# Exploring antibody replacements against a Serratia ribonuclease domain

The target is a ribonuclease domain-containing protein from Serratia.

Target sequence: MPPKEMKELHKTVDNIKLNRPAYARDGIEFENSYRISPNSQRLDTGSGPYREWTVKTPGVGNRGTRRIVVDKATGKAYYSHDHYDSFIEIDLSGWK

Starting Fv, numbered sequentially along each chain: VH: QVQLQESGPGLVKPSETLSLTCTVSGFSISDYHLHWVRQAPGKGLEWLGVIQNDIFIGYNTPFTSRLTISVDTSKNQFSLKLSSVTAADTAVYYCARATSDGFGHWGQGTLVTVSS VL: EIVLTQSPDFQSVTPKEKVTITCRASQSVDYELHWYQQKPDQSPKLLIKHISQLASGIPSRFSGSGSGTDFTLTINSLEAEDAATYYCQQVISDPTTFGQGTKLEIK

Predicted starting complex, target first:
Amino acid sequence: MPPKEMKELHKTVDNIKLNRPAYARDGIEFENSYRISPNSQRLDTGSGPYREWTVKTPGVGNRGTRRIVVDKATGKAYYSHDHYDSFIEIDLSGWK
Amino acid sequence: QVQLQESGPGLVKPSETLSLTCTVSGFSISDYHLHWVRQAPGKGLEWLGVIQNDIFIGYNTPFTSRLTISVDTSKNQFSLKLSSVTAADTAVYYCARATSDGFGHWGQGTLVTVSS
Amino acid sequence: EIVLTQSPDFQSVTPKEKVTITCRASQSVDYELHWYQQKPDQSPKLLIKHISQLASGIPSRFSGSGSGTDFTLTINSLEAEDAATYYCQQVISDPTTFGQGTKLEIK
Repeated sequence: MPPKEMKELHKTVDNIKLNRPAYARDGIEFENSYRISPNSQRLDTGSGPYREWTVKTPGVGNRGTRRIVVDKATGKAYYSHDHYDSFIEIDLSGWK
Repeated sequence: QVQLQESGPGLVKPSETLSLTCTVSGFSISDYHLHWVRQAPGKGLEWLGVIQNDIFIGYNTPFTSRLTISVDTSKNQFSLKLSSVTAADTAVYYCARATSDGFGHWGQGTLVTVSS
Repeated sequence: EIVLTQSPDFQSVTPKEKVTITCRASQSVDYELHWYQQKPDQSPKLLIKHISQLASGIPSRFSGSGSGTDFTLTINSLEAEDAATYYCQQVISDPTTFGQGTKLEIK
């Protein structure tokens, strides 16, 4: 991940930890039934509720497509660069 | 069953404060983003502001000096106060609940008339 | 702030005809564009979410398409009950904004 994108990811992780929204929609319930395409990944349907947080895309003046989605039941967090089409699990703990 | 219901006086005098309450049921106000939206007669929808999970409040820029949104989580209610009203503030006022999928639940709306 | 401009403002339509309503954004809104239907004396109802996905309970005669800045709501075979005002909304940028509305009336 490029350094500027990693920096924005870290800012959003900090905002989540501090419960500090940067955008009006930060912390909003993420509807896990949303699918951008037929092959979109879905997070565990037996878990949740899920909350989404915006990761700023460098040089873009709006919210872009990048998000962290947090599972409030388990504390697990997931990063999507593609508007919820795919997710990778990330660790919110231990940031330097 | 998710429900939102606006209440408050239907008539407000110019220069006074418009005050409305949204009572919600079927969910906890602390779990959702809740919005105020208004619609002047014959006009479109205008977003006023949001309370984010009962913690943070955001206002549309033109209203930042006149608008106060507040919450009472024990009553599952959130409120709107708009000061120094004029005839231009005559509108139907809606409360609404939002998710990532948009504004899926709306109150029935309440007309507030500013009569001069 | 992102301005959404709908076209037309008003249209008188005949049942069973195809109706097309457009929404143009002043800058890209990516996937964050929704459509609402508002019948006379009723609250808005979520119609289409994220450009093209029907909200729960919405008939298949409604469809949405577009990308970037240009979006379209289509009613393939108009029913009398579709007489309403239609609004697009963007949520990609704060503050959220709505189009000015398109009113459909039945001839």

All structures and binding changes here come from computer prediction rather than lab measurement.

## Step 1: VH p.Ala98Leu + VH p.Ser100Tyr

Both replacements enlarge CDR-H3 residues of the starting design, our first parent. VH Ala98 only grazes target Ile28, while VH Ser100 rests against target Phe30 and hydrogen-bonds to the backbone of Glu29 and Glu31.

Computed binding goes down sharply, and the parent stays. The model cannot place the variant reliably, so there are no new contacts to read. The loop may lack room for the extra bulk, but either replacement could be responsible.

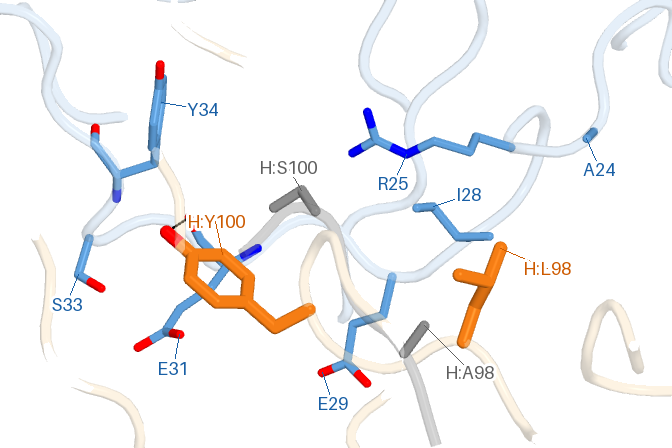
VH p.Ala98Leu + VH p.Ser100Tyr near target Ile28, Glu29 and Glu31, with old side chains in gray, new ones in orange and target residues in blue. These views use one predicted model apiece and draw its polar contacts as dashes; some don't hold up in repeat predictions, and the text doesn't count them.

## Step 2: VH p.Thr99Gly

VH Thr99, in CDR-H3, lies against target Glu29 and Glu31. It hydrogen-bonds to the latter and, through its backbone, to target Arg25.

The replacement is predicted to be strongly deleterious and is dropped. No trustworthy complex emerges. Glycine removes the hydroxyl and the packing surface while making the backbone more flexible, and any of these could matter.

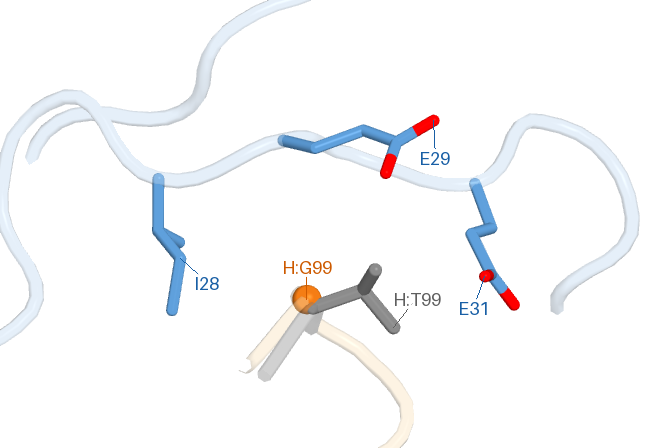
VH p.Thr99Gly beside target Ile28, Glu29 and Glu31.

## Step 3: VL p.Asp30Tyr + VL p.Tyr31Trp

In CDR-L1, VL Asp30 makes only glancing contact with target Asn62, Gly64 and Thr65. VL Tyr31 sits against target Ile36 and His83.

This pair comes out ahead in the prediction and becomes the parent. VL Tyr30 now covers target Gly64 and Thr65, VL Trp31 keeps its predecessor's partners, and VL Gln27 gains a hydrogen bond to target Asn62. Glycine leaves the target backbone exposed, which plausibly suits a flat ring, although the two replacements cannot be credited separately.

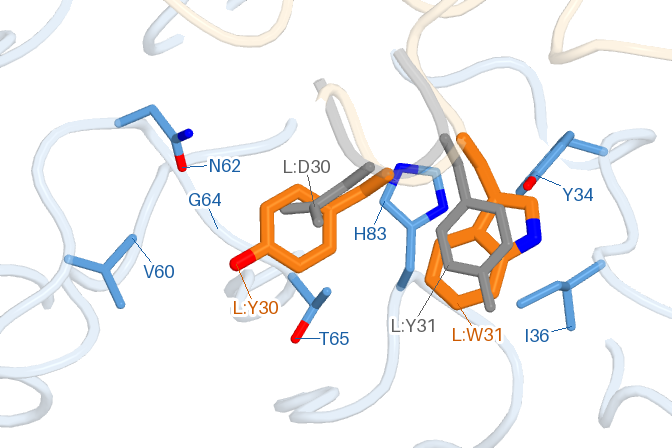
VL p.Asp30Tyr + VL p.Tyr31Trp with target Ile36, Asn62, Gly64, Thr65 and His83.

## Step 4: VH p.Ser100His + VL p.His50Phe

VH Ser100 runs along the target loop from Glu29 to Glu31, and VL His50, in CDR-L2, leans on target Tyr34.

The variant is less likely to bind, by the model, so the parent stands. VL Phe50 still meets target Tyr34. VH His100 adds contacts with target Tyr34, Glu52 and Tyr84, and its backbone bonds to target Arg25. Meanwhile, VH Thr99 loses its own bond to that arginine and its hold on target Glu31. Disturbing this neighbor may outweigh the additions, though the VL replacement could also contribute.

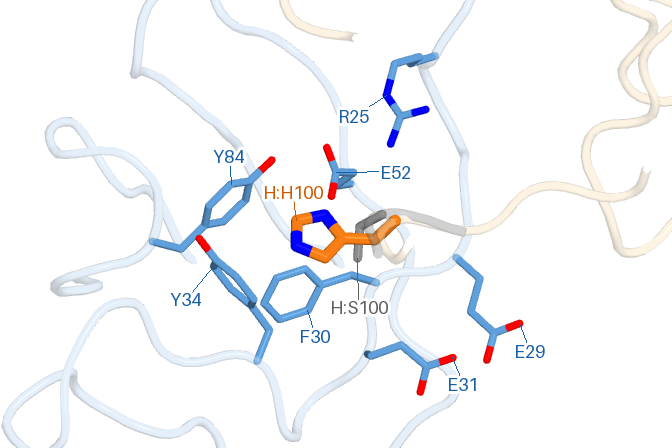
VH p.Ser100His among target Arg25, Phe30, Tyr34, Glu52 and Tyr84.

## Step 5: VH p.Gln52Arg + VH p.Gly58Tyr

Both positions are in CDR-H2. In the current parent, VH Gln52 just brushes target Asp26, and VH Gly58 has no consistent partner.

Computed binding goes up, and both replacements are carried forward. VH Arg52 hydrogen-bonds to the backbone of target Gly27, and VH Tyr58 settles against target Ala24. Together these contacts seem to outweigh placing the new arginine near the positive charge of target Arg51, but their individual shares are unknown.

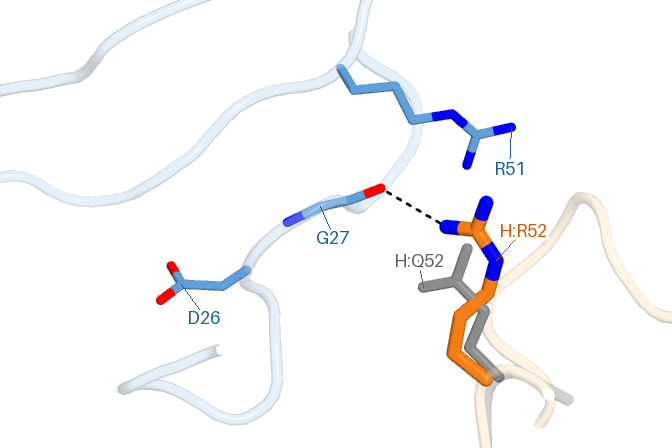
VH p.Gln52Arg with target Asp26, Gly27 and Arg51.

## Step 6: VH p.Asp54Gly

VH Asp54, also in CDR-H2, makes no lasting contact with the target.

The replacement is predicted to be neutral and is not kept. Glycine finds no partner either, which probably explains the indifference. Nearby, VH Arg52 shifts from target Gly27 and Arg51 toward Pro21 and the Tyr23 backbone, with no net benefit.

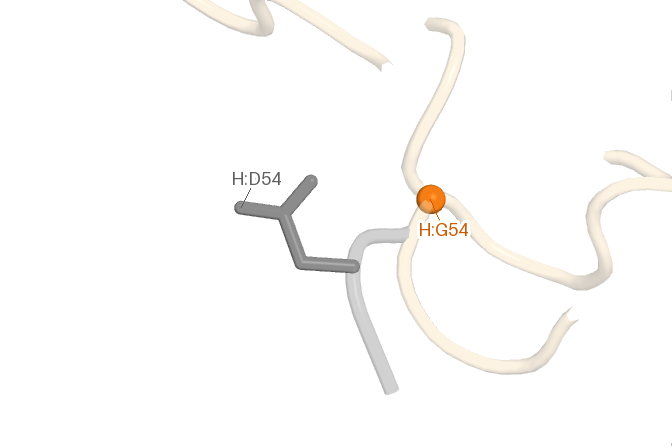
VH p.Asp54Gly, with the old binder overlaid on the new pose and no target residue near enough to draw.

## Step 7: VL p.Ser93Gln

In CDR-L3, VL Ser93 lightly touches target Asn62.

Computed binding stays about level, and the parent is retained. The longer glutamine lies against target Asn62 and hydrogen-bonds to the backbone of Gly61. The cost of ordering and desolvating a flexible polar side chain may cancel what those contacts offer.

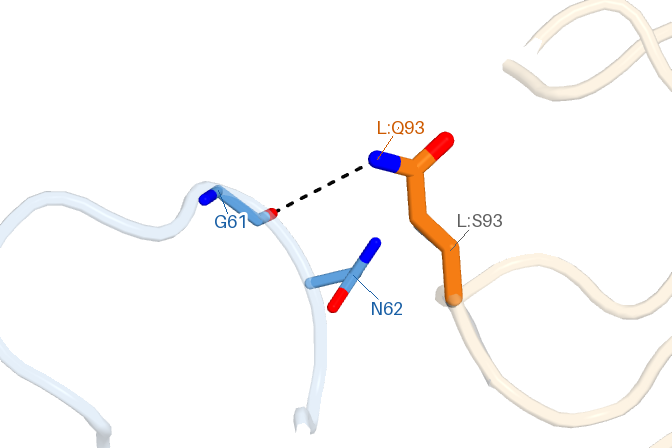
VL p.Ser93Gln next to target Gly61 and Asn62.

## Step 8: VL p.Ile92Tyr

VL Ile92, in CDR-L3, nestles against target Asn62, Arg63 and Gly64, with a backbone-to-backbone hydrogen bond to the arginine.

This variant is expected to be a much weaker binder and is discarded. The tyrosine reaches target His83 and bonds to the Gly64 backbone, but stops packing against Arg63, although a hydrogen bond to it remains. Elsewhere, VL Ser28 loses its bond to target Asn62, VL Tyr30 leaves target Gly64, and VH Thr99 loses its bond to target Arg25. The ring probably unsettles a close fit that the compact isoleucine allows.

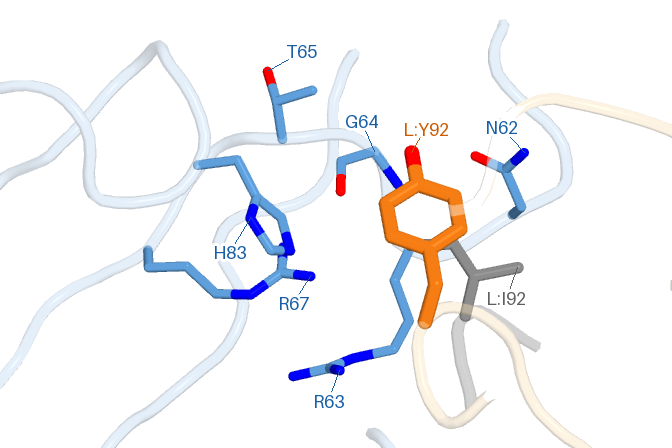
VL p.Ile92Tyr with target Asn62, Arg63, Gly64 and His83.

## Step 9: VL p.Ile92Glu + VL p.Asp94Trp

VL Ile92 again starts against the target's Asn62 to Gly64 stretch. Further along CDR-L3, VL Asp94 touches target Ala24 and hydrogen-bonds to its backbone.

The pair falls far behind in the prediction, leaving the parent in place. Without a dependable structure, the reason is a guess. Glutamate might seem suited to target Arg63, but it gives up hydrophobic packing, while tryptophan swaps a small hydrogen-bond acceptor for considerable bulk.

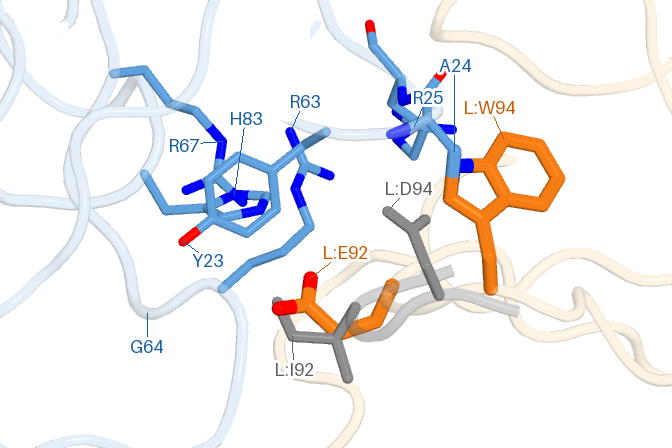
VL p.Ile92Glu + VL p.Asp94Trp near target Ala24, Arg25, Arg63 and Gly64.

## Step 10: VH p.Phe56Thr

The ring of VH Phe56, in CDR-H2, rests on target Pro21 and Ala24.

Threonine is predicted to be beneficial, giving a new parent. It only skims target Pro21, while VH Arg52 leaves target Gly27 and Arg51 to lie on Pro21 and bond to the Tyr23 backbone. VH His33 also gains a bond to the backbone of target Ile28. The smaller residue may give the arginine room. However, much the same rearrangement brings no gain in step 6, so contacts do not fully explain this result.

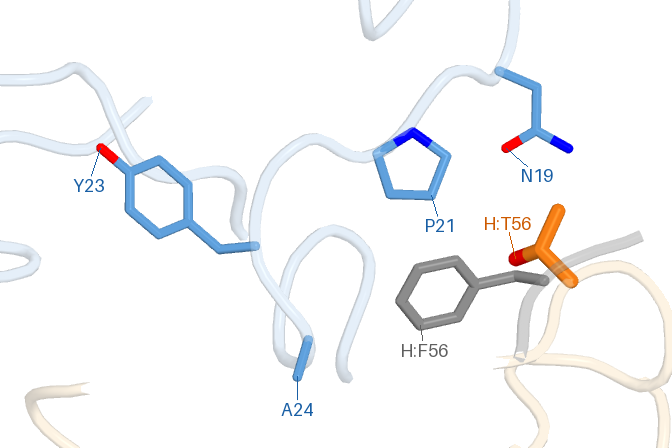
VH p.Phe56Thr with target Asn19, Pro21, Tyr23 and Ala24.

## Step 11: VH p.Thr99Asn + VL p.Trp31Phe

VH Thr99 engages target Arg25, Glu29 and Glu31, while VL Trp31 covers target Ile36 and His83.

Computed binding goes down, and neither replacement is kept. VL Phe31 retains the same partners, but VH Asn99 keeps only the packing against target Glu29. VH Asp31 also loses its bond to target Arg51, and VH His33 lets go of target Asp26 and Gly27. Together with step 2, this suggests that threonine's branched shape and hydroxyl matter, though the smaller VL ring may share the blame.

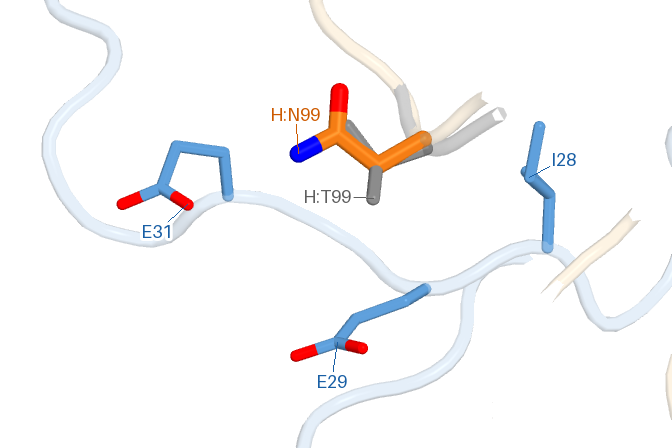
VH p.Thr99Asn beside target Ile28, Glu29 and Glu31.

## Step 12: VH p.Ser100Arg

VH Ser100, which touches target Phe30 and bonds to the backbone on either side of it, is now replaced alone.

By the model, the variant is far less likely to bind, so serine stays. Arginine reaches target Glu52 and Tyr84 but lacks serine's bond to the Glu31 backbone. Like histidine in step 4, it takes over the backbone bond to target Arg25 from VH Thr99. Tyrosine, histidine and arginine all appear in losing variants, suggesting that this site suits a small hydrogen-bonding residue.

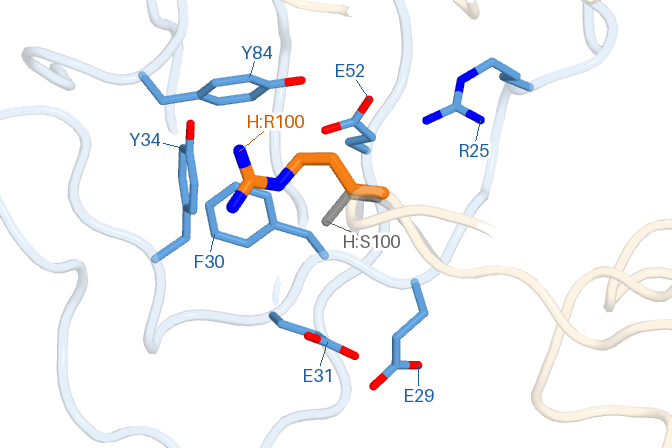
VH p.Ser100Arg among target Arg25, Phe30, Glu31, Glu52 and Tyr84.

## Step 13: VH p.Asn53Tyr

In this parent, VH Asn53 of CDR-H2 has only marginal contact with target Gly27 and Arg51.

The variant comes out about even in the prediction and is set aside. Tyrosine presses against both residues and hydrogen-bonds to target Asn19. The ring evidently fits, but the contacts do not show why it brings no advantage.

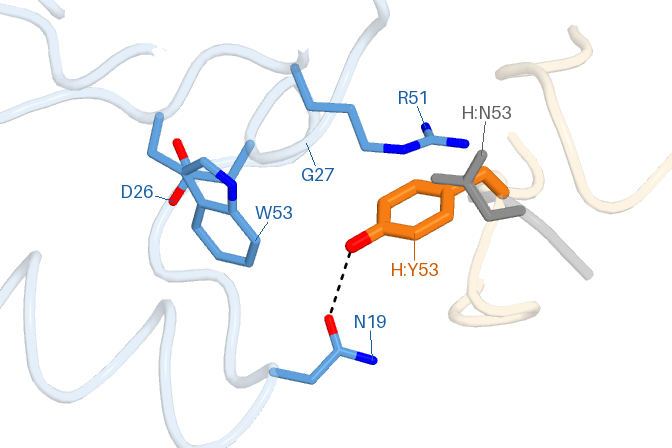
VH p.Asn53Tyr with target Asn19, Gly27 and Arg51.

## Step 14: VL p.Glu32Gln

VL Glu32, in CDR-L1, forms salt bridges with target Arg63 and Arg67. It also lies against target His83 and hydrogen-bonds to it.

The replacement is predicted to be deleterious, and the parent is unchanged. Glutamine keeps the histidine bond but loses the packing and salt bridges, and some bonds from VH His33 and VH Arg52 shift or disappear. Because glutamine is nearly the same size as glutamate, the missing charge is the likeliest cause.

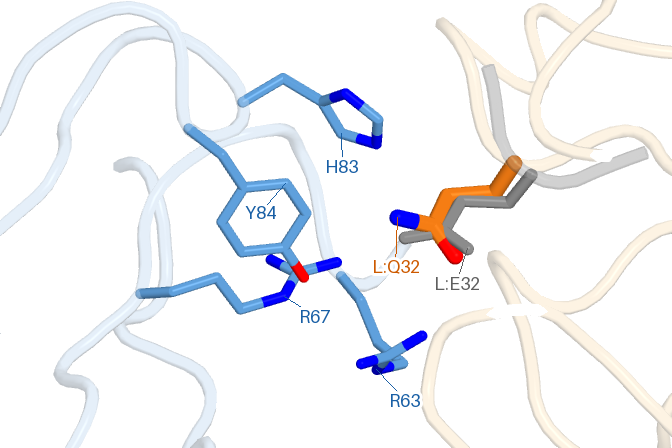
VL p.Glu32Gln with target Arg63, Arg67, His83 and Tyr84.

## Step 15: VH p.Asp101Gly + VL p.Ser28Arg

VH Asp101, in CDR-H3, sits against target Glu31 despite their shared negative charge. VL Ser28, in CDR-L1, bonds through its backbone to target Asn62.

Computed binding is essentially unchanged, and the pair is not adopted. Glycine removes the like-charge pairing, VL Lys49 gains a salt bridge to target Glu31, and VL Arg28 preserves the backbone bond. However, VL Gln53 loses contact with target Tyr34 and Arg35, so gains and losses may cancel.

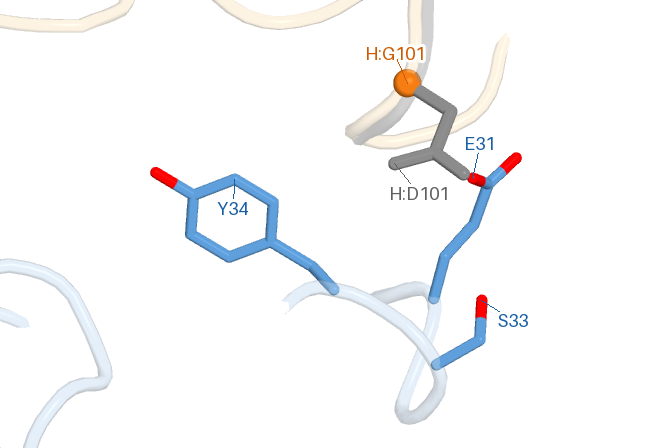
VH p.Asp101Gly near target Glu31, Ser33 and Tyr34.

## The resulting design

The best design is the parent from step 10, carrying VH p.Gln52Arg + VH p.Phe56Thr + VH p.Gly58Tyr + VL p.Asp30Tyr + VL p.Tyr31Trp. It is expected to be a much stronger binder than the starting Fv, and its interface is predicted with confidence.

Final sequence: VH: QVQLQESGPGLVKPSETLSLTCTVSGFSISDYHLHWVRQAPGKGLEWLGVIRNDITIYYNTPFTSRLTISVDTSKNQFSLKLSSVTAADTAVYYCARATSDGFGHWGQGTLVTVSS VL: EIVLTQSPDFQSVTPKEKVTITCRASQSVYWELHWYQQKPDQSPKLLIKHISQLASGIPSRFSGSGSGTDFTLTINSLEAEDAATYYCQQVISDPTTFGQGTKLEIK

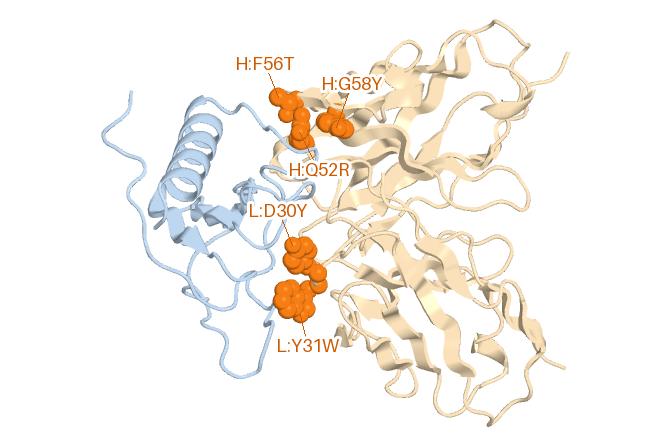
The whole final complex, with the target in pale blue, the binder in pale orange and side chains that differ from the start as orange spheres.

## What this target wants from a binder

The site is mostly loops, and many of the hydrogen bonds involve backbone. Along target Arg25 to Glu31, the predictions favor small hydroxyl residues, VH Thr99 and VH Ser100. Around target Arg63, they favor a branched hydrophobic residue at VL 92 and a negative charge at VL 32, which also pairs with target Arg67. VH His33 and VL Val91 contribute contacts too, but are never varied.

Around this core, the predictions favor VL Tyr30 with VL Trp31, providing aromatic surface against target Gly64, Thr65, Ile36 and His83. Near target Pro21 to Ala24, they favor VH Arg52 with VH Tyr58, and threonine over phenylalanine at VH 56. The paired replacements are supported only as pairs.

The predictions argue against enlarging VH Ser100, giving up VH Thr99, putting a ring or possibly a charge at VL 92, and neutralizing VL Glu32. Extra contacts at VH 53 or VL 93 bring no computed benefit, and new contacts that displace those of the core tend to accompany weaker predicted binding.